The target is a bacterial DUF1232 domain-containing protein.

Target sequence: MLKALGEQLKLLSADPQNHYTSAIRQLTGPREAVRYGQPLRQMILALPKMIAQLRHWSNESGLPIRVRRIHVFALDYLYNPTDFLPANDSGFFRYLDDAYLIARIYLQTLQEKDSSGFKNQCDDPDIEKQAPKWIDLARRLLPRETLKIDKLVDNVAQNK

Starting binder sequence: HREEIRSILVKMINATPETEVKVYKDAREVVEAILKSGDLSDIERELLEILLEFVNNYLDAVE

This is the structural model for those sequences.
């Protein structure tokens, strides 16, 4: 039910004034920009679907406290975003850290469900397949920023 | 609104099993009041509606 977020992401992605491509080039140089730009655009556009999946999992009974904490943290981050990204004040690129955080929590939730003995149940198998690749590319592109996000998630998950 | 929401989310993240029910009940009251006030962007409203649903599902399961 994330219609407004989905519409905003589509609008920003299509805006000819958005600085996403130039932001990627600034970080990678022009030769590598193709390798990062399209897959990470796909990650950002998948953000509503990933949040919808986290919402679905959060409504299941017996959610472990560790998983509940990181899902609450995801909502905290989305509602009150911390800007780790360089030189981004308005565009599609600004959602990259939100998308990374959500993809990171998405995979951790799948791993937690698998280790509890239930079948791996994902409503969108393309996202499950792509998320590890997205995370790898984001870590290569923004190693300091993604490390900070990973530490935040780990700290929340470890909280007693 | 943002500081108030941030405060309840931090309390929810740090809740213990002994405090969790009270923390979630307090969160429900705050989120319901903010949703009723109506001064939210559409995206903020969507996120708070997800939070309220999460809180209500938790409280329904423990009551």

All structures and effects on binding described here are computed with a model rather than measured.

## Design 1: Phe54 to Val

Phe54, in the binder's third helix, lies against target Ser58, Arg68 and Val72. Changing it to Val leaves predicted binding about the same, and the starting design remains the incumbent. Val54 reaches only Arg68, but binder Ala15 and Tyr24 gain hydrogen bonds to target Arg69 and Arg68, respectively, which may offset the lost packing.

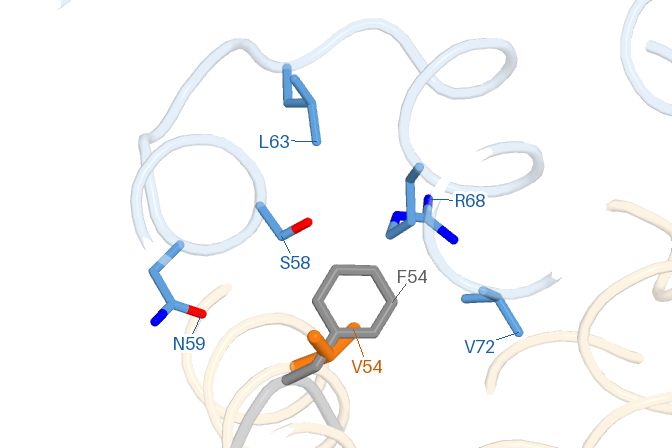
Phe54 to Val near target Ser58, Arg68 and Val72, with the old side chain in gray, the new one in orange and target residues in blue. Here and below, any dashes link polar atoms that lie close in one sampled model; the text follows the consensus of the predictions, so the two can differ.

## Design 2: Asn57 to His

Binder Asn57, also in helix 3, touches and hydrogen-bonds to target Asn59. With His in its place, the modelled interaction is essentially unchanged, and the incumbent stands. His57 keeps the contact and bonds to the Asn59 backbone, so one polar side chain appears able to replace another here.

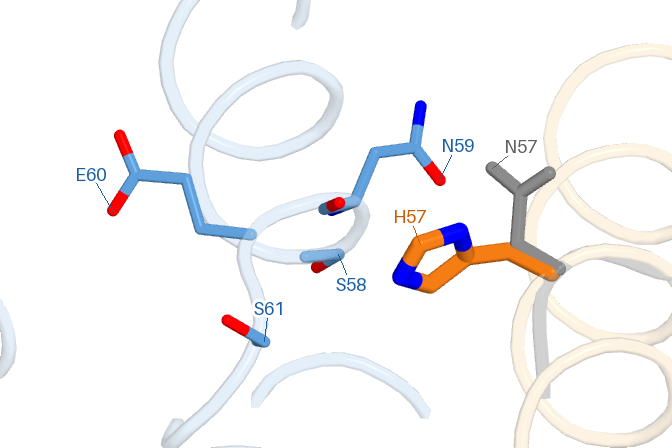
Asn57 to His beside target Ser58, Asn59, Glu60 and Ser61.

## Design 3: Glu46 to Trp

Glu46 in binder helix 3 touches target Leu2 and Ala4 and hydrogen-bonds to the backbone of Lys3, Ala4 and Leu5. The change to Trp is computed to be unfavorable and is dropped. Trp46 contacts target Met1, Leu2, Leu5 and Ile51, but the backbone bonds vanish, and binder Ile43 loses Ala4, Leu5 and Gln8. A carboxylate can cap the exposed amides at the start of a helix, and hydrophobic bulk seems a poor substitute.

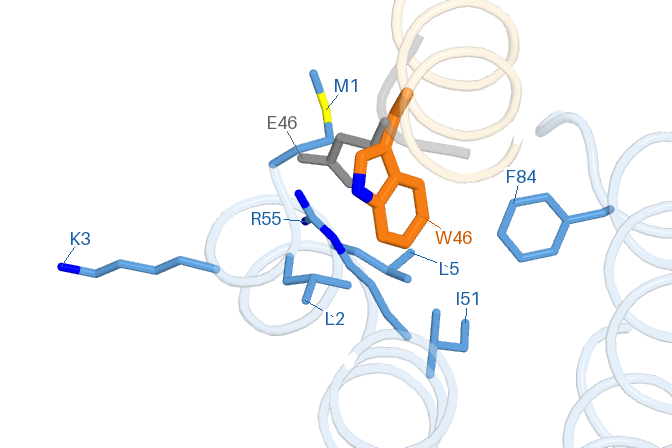
Glu46 to Trp among target Met1, Leu2, Lys3, Leu5 and Ile51.

## Design 4: Ala61 to Arg

Ala61, near the end of binder helix 3, has no lasting contact with the target. Replacing it with Arg is predicted to strengthen binding, and this design becomes the incumbent. Arg61 hydrogen-bonds to the backbone of target Asn59 and rests against Ser61, while binder Leu9 picks up target Leu75. The long side chain probably helps by extending the interface to a helix end and loop that Ala cannot reach.

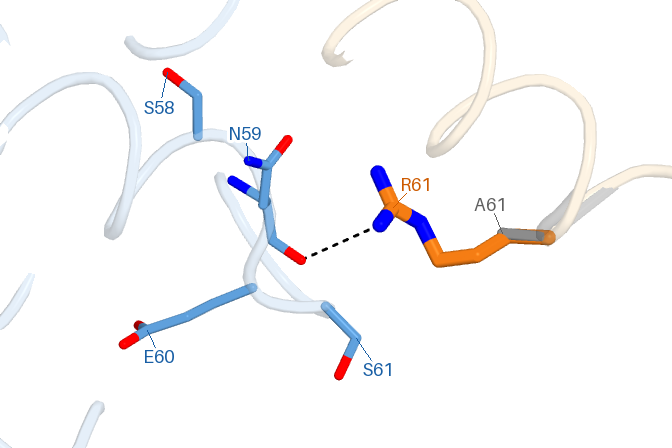
Ala61 to Arg next to target Ser58, Asn59, Glu60 and Ser61.

## Design 5: Leu40 to Ile

Leu40 sits in the binder loop before helix 3 and only grazes target Tyr79. The calculation is indifferent to Ile here, so the incumbent is kept. Ile40 makes no persistent target contact, suggesting that this peripheral position contributes little with either residue.

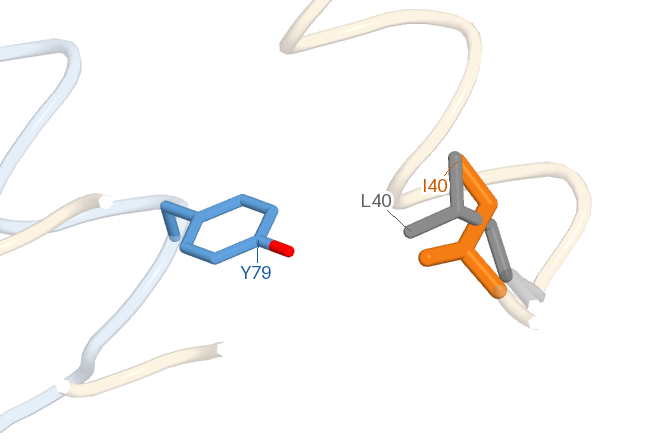
Leu40 to Ile, shown with target Tyr79.

## Design 6: Glu53 to Asp

Glu53 in binder helix 3 forms a salt bridge with target Arg55 and a hydrogen bond with Asn59. Shortening it to Asp has little effect on predicted binding and is not carried forward. Asp53 gives up Asn59 but retains the salt bridge, which is plausibly the more useful interaction.

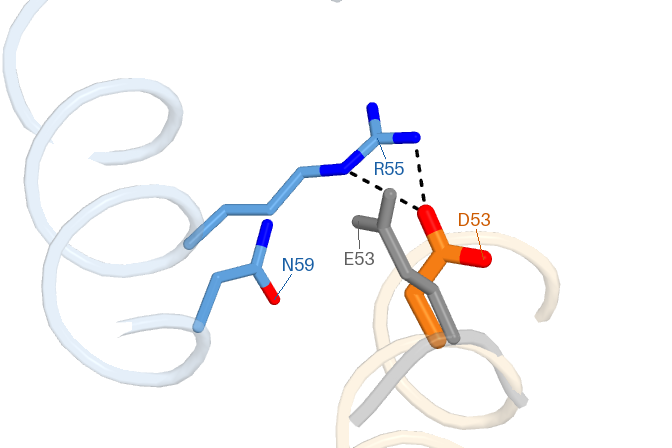
Glu53 to Asp facing target Arg55 and Asn59.

## Design 7: Leu40 to Ile, Ile43 to Val and Glu53 to Gln

In the incumbent, Leu40 skims target Tyr79, Ile43 in helix 3 nestles against Ala4, Leu5 and Gln8, and Glu53 pairs with Arg55 and Asn59. Changed together to Ile, Val and Gln, they underperform in silico and are discarded. Ile40 is out of steady contact, Val43 loses Gln8, and Gln53 hydrogen-bonds to Arg55 and Asn59 without a salt bridge. Since Ile40 alone is neutral, the smaller residue at 43 or the lost charge at 53 is the likelier cause.

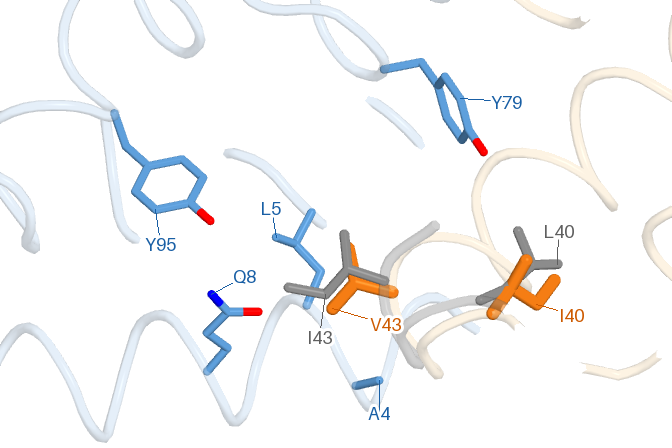
Ile43 to Val and Leu40 to Ile, with target Ala4, Leu5, Gln8, Tyr79 and Tyr95.

## Design 8: Ile43 to Val

Here binder Ile43, which meets Ala4, Leu5 and Gln8 in the target's first helix, changes to Val alone. The modelled interaction gets weaker, and Ile stays. Val43 touches the same residues, so the likely cost is a looser fit with one methyl group fewer. This change could by itself account for the outcome of design 7.

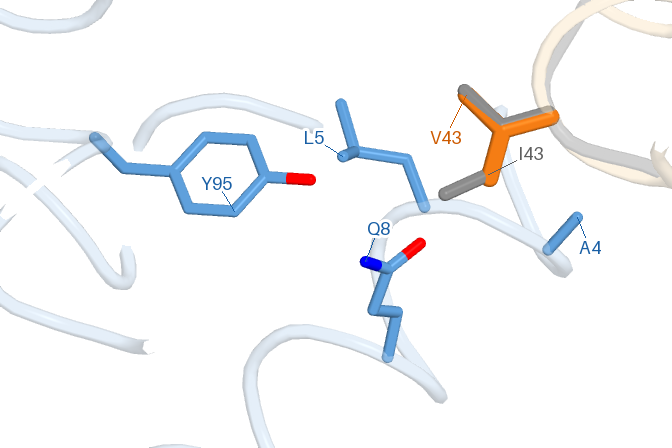
Ile43 to Val against target Ala4, Leu5, Gln8 and Tyr95.

## Design 9: Asp42 to Gly, Glu46 to His and Tyr58 to Phe

All three positions lie in binder helix 3. Asp42 and Tyr58 lightly brush target Ala4 and Arg68, respectively, while Glu46 bonds to the backbone of Lys3 through Leu5. The combination of Gly42, His46 and Phe58 is strongly disfavored by the calculation and is set aside. Phe58 leans on Arg68, Gly42 has no stable contact, and His46 touches only Met1, while binder Ile43 loses Ala4 and Leu5. The resemblance to design 3 points to the loss of Glu46, although Gly may also destabilize the helix.

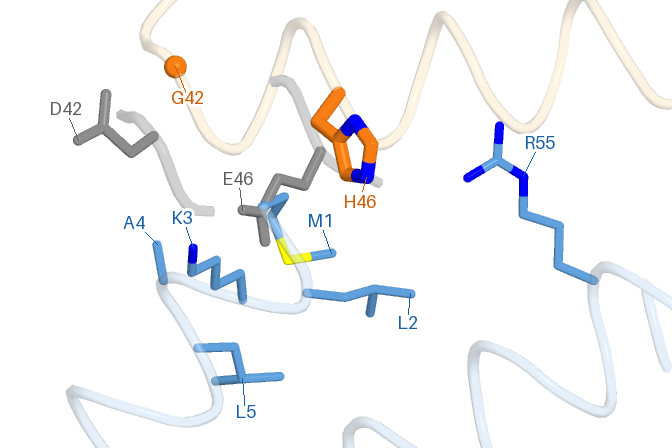
Glu46 to His and Asp42 to Gly near target Met1 through Leu5 and Arg55.

## Design 10: Asn57 to Leu

Binder Asn57, the hydrogen-bonding partner of target Asn59, changes to the similarly sized Leu. This is predicted to weaken binding greatly, and the incumbent is retained. Leu57 still touches Asn59 but cannot bond through its side chain, and binder Arg61 loses its contact with target Ser61. Given that His is tolerated, the position appears to need polarity more than a particular shape.

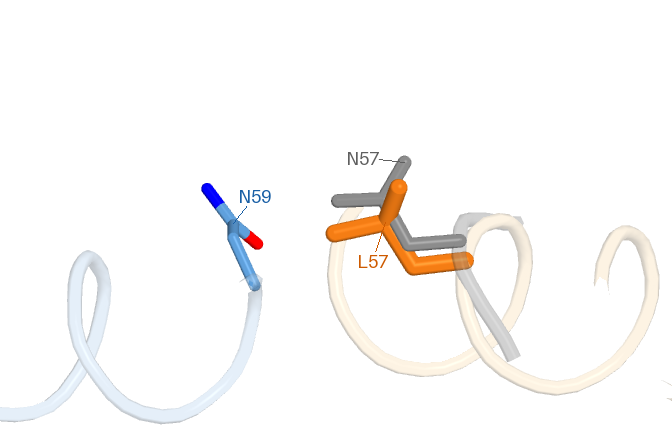
Asn57 to Leu opposite target Asn59.

## Design 11: Ile5 to Lys, Glu46 to Lys and Leu51 to Phe

Ile5 in binder helix 1 rests on target Tyr79. In helix 3, Glu46 holds the backbone of target Lys3 through Leu5, and Leu51 contacts Leu75. With Lys, Lys and Phe at these positions, the design underperforms by a wide margin in silico and is abandoned. The model cannot place the binder reliably, so no new contacts can be described. Charge at a hydrophobic contact, a reversed charge at the helix cap and crowding near Leu75 are all possible causes.

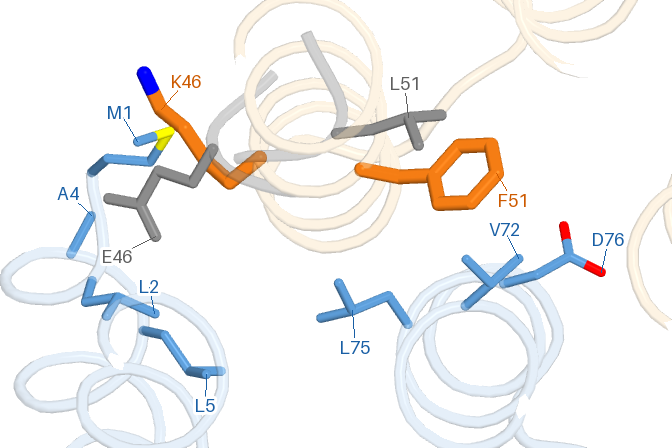
Glu46 to Lys and Leu51 to Phe, with target Leu2, Ala4, Leu5, Val72, Leu75 and Asp76.

## Design 12: Ile13 to Val

Ile13 in binder helix 1 sits against a hydrophobic patch formed by target Val72, Phe73 and Val156. The change to Val is computed to be unfavorable, so Ile is kept. Val13 has the same partners and, as at position 43, presumably fills the space between them less completely.

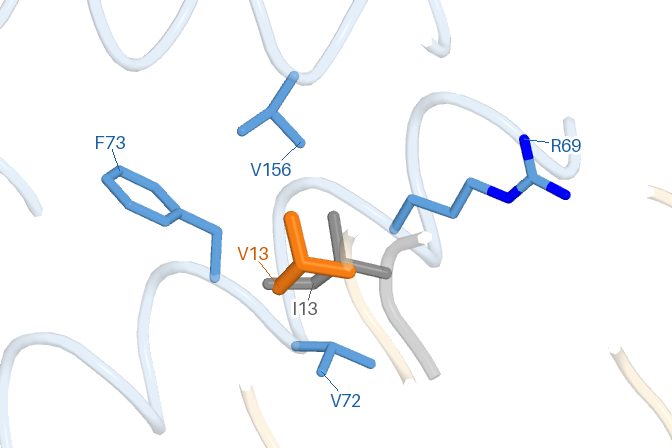
Ile13 to Val beside target Arg69, Val72, Phe73 and Val156.

## Design 13: Arg2 to Leu

Arg2, at the start of binder helix 1, lies along target Tyr79. When it changes to Leu, the modelled interaction gets much weaker, and the incumbent holds. Leu2 touches both Tyr79 and Pro81, but binder Glu44 loses target Tyr79 and binder Ile50 loses Leu75. These shifts do not clearly explain so large an effect; a long, positively charged side chain may better suit the aromatic ring and nearby backbone carbonyls.

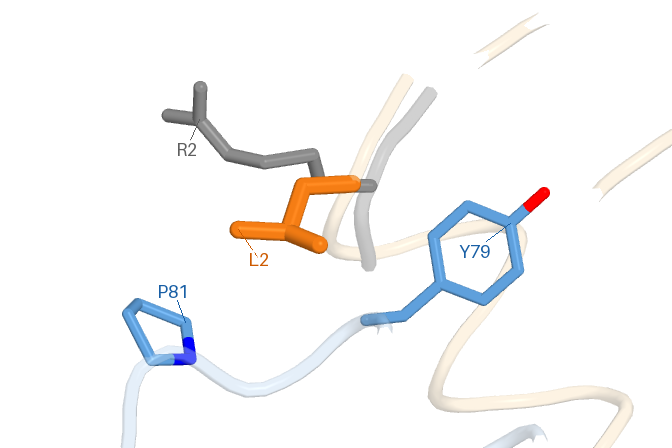
Arg2 to Leu near target Tyr79 and Pro81.

## Design 14: Phe54 to Leu

Binder Phe54, in contact with target Ser58, Arg68 and Val72, changes to Leu. The result outperforms the incumbent in silico and replaces it. Leu54 keeps Arg68 and Val72, while binder Tyr24 and Tyr58 close in on Arg68, with Tyr24 forming a hydrogen bond. Val at this position also admits the Tyr24 bond but loses Val72. Leu may therefore be small enough to let its neighbors engage Arg68, yet long enough to preserve the hydrophobic contact.

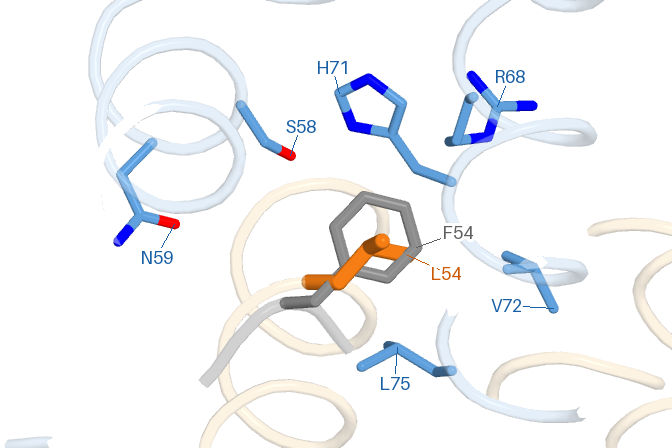
Phe54 to Leu among target Ser58, Arg68, His71, Val72 and Leu75.

## Design 15: Glu44 to Gln, Ile50 to Val and Tyr58 to Phe

Along binder helix 3, Glu44 touches target Tyr79, Ile50 touches Leu2, Arg55 and Leu75, and Tyr58 touches Arg68. Changing them to Gln, Val and Phe is computed to be roughly neutral, and the incumbent remains. Gln44 and Phe58 keep their partners, and Val50 loses only Leu2. Unless opposing effects cancel, the charge at 44 and the hydroxyl at 58 seem dispensable, making Phe58 an unlikely explanation for design 9.

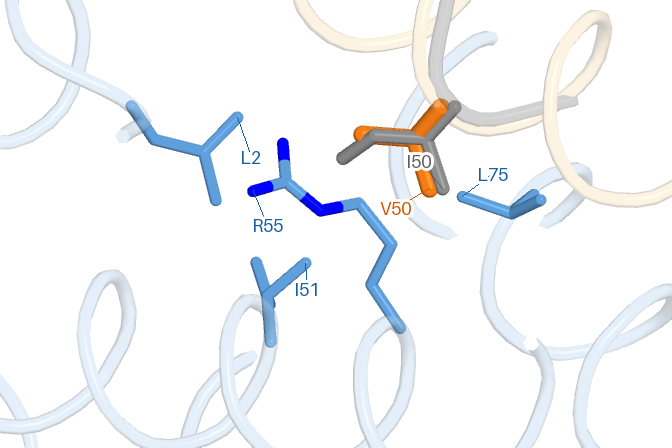
Ile50 to Val with target Leu2, Ile51, Arg55 and Leu75.

## Design 16: Arg2 to Lys, Arg6 to His and Glu53 to Asp

In binder helix 1, Arg2 contacts target Tyr79 and Arg6 contacts Asn80; in helix 3, Glu53 bonds to Arg55 and Asn59. The set of Lys2, His6 and Asp53 is favored by the calculation and becomes the incumbent. Lys2 stays on Tyr79 and adds a hydrogen bond to its backbone, His6 touches and hydrogen-bonds to target Asp76, and Asp53 keeps the Arg55 salt bridge. Asp53 alone is neutral in an earlier background, so the gain probably comes from helix 1, though it cannot be assigned to either change there.

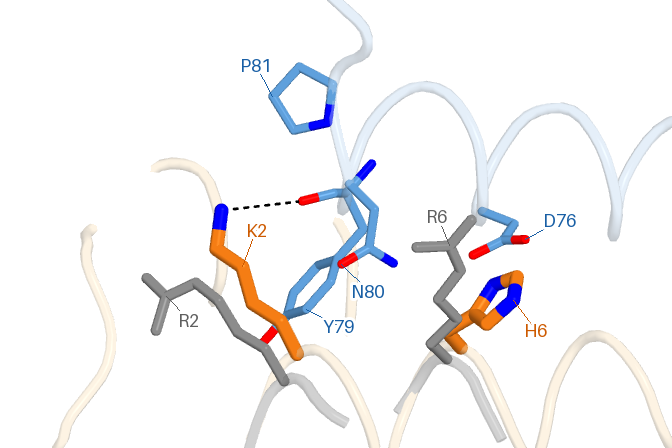
Arg2 to Lys and Arg6 to His near target Asp76, Tyr79, Asn80 and Pro81.

## Design 17: His6 to Tyr

Binder His6, which lies against target Asp76 and hydrogen-bonds to it, changes to Tyr. Binding is predicted to weaken, and His is retained. Tyr6 contacts Asn80 instead, much as Arg6 does in the previous incumbent. The compact imidazole seems better placed to bond with Asp76 than the longer phenol.

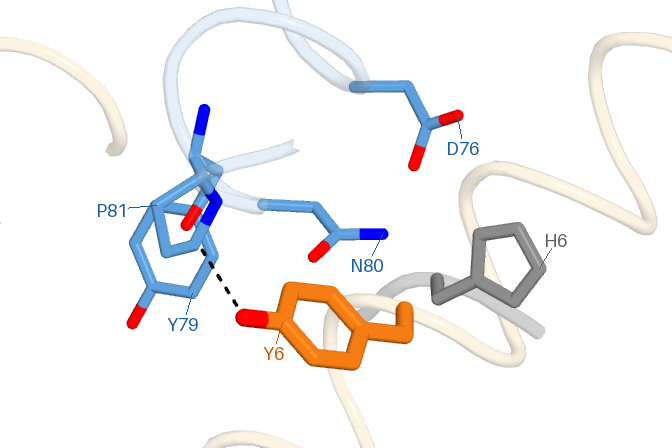
His6 to Tyr beside target Asp76, Tyr79, Asn80 and Pro81.

## Design 18: Leu47 to Ile

Leu47 in binder helix 3 fits against target Leu78 and Tyr79. Its isomer Ile performs comparably in silico and is not adopted. Ile47 keeps both partners and adds Leu75, while binder Lys2 trades packing against Tyr79 for Asn80. The site appears to accept either branching pattern in a hydrophobic residue of this size.

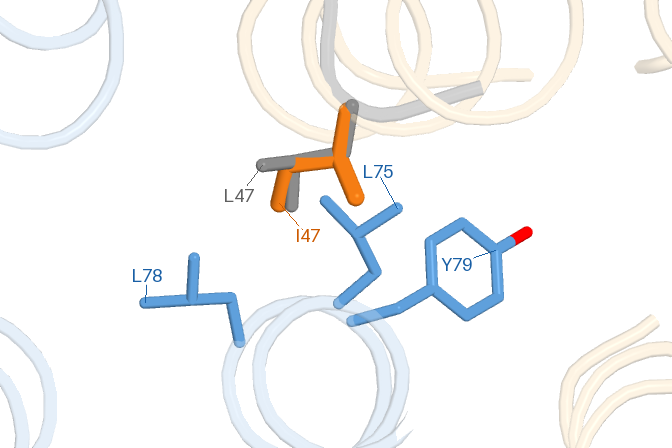
Leu47 to Ile against target Leu75, Leu78 and Tyr79.

## Final design and target preferences

The best overall is design 16, which carries Arg2 to Lys, Arg6 to His, Phe54 to Leu, Glu53 to Asp and Ala61 to Arg. It is predicted to bind far more strongly than the starting design, and its interface is modelled with confidence.

Final binder sequence: HKEEIHSILVKMINATPETEVKVYKDAREVVEAILKSGDLSDIERELLEILLDLVNNYLDRVE

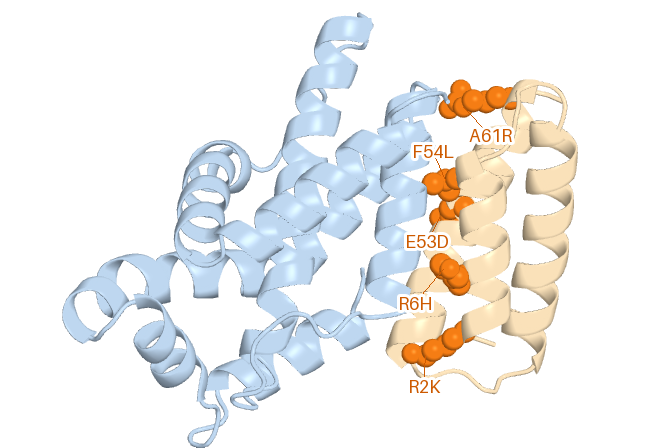
The final complex, with the target in pale blue, the binder in pale orange and side chains that differ from the start as orange spheres.

The predictions favor a hydrophobic center built from binder helices 1 and 3. Binder Ile5, Leu9, Met12, Ile13, Leu47, Leu48, Ile50 and Leu51 cover the target surface around Val72, Phe73, Leu75, Leu78 and Tyr79, while Ile43 meets the target's first helix. Size matters: Ile is preferred to Val at binder positions 13 and 43, and Leu is the best residue tried at 54, where it leaves Tyr24 and Tyr58 in contact with target Arg68.

Around this center, the calculation favors specific polar partners. These are Glu46 for the backbone of target Lys3 through Leu5, a polar residue at 57 facing Asn59, and Arg61 reaching the loop at target Ser61. At the other end, it prefers a basic residue at binder position 2 beside Tyr79, and His over Tyr at 6 beside Asp76. Either Glu or Asp at 53 can pair with target Arg55.

The changes to avoid, on these predictions, are replacing Glu46, putting Leu in place of the polar residues at 2 or 57, and trimming Ile13 or Ile43 to Val.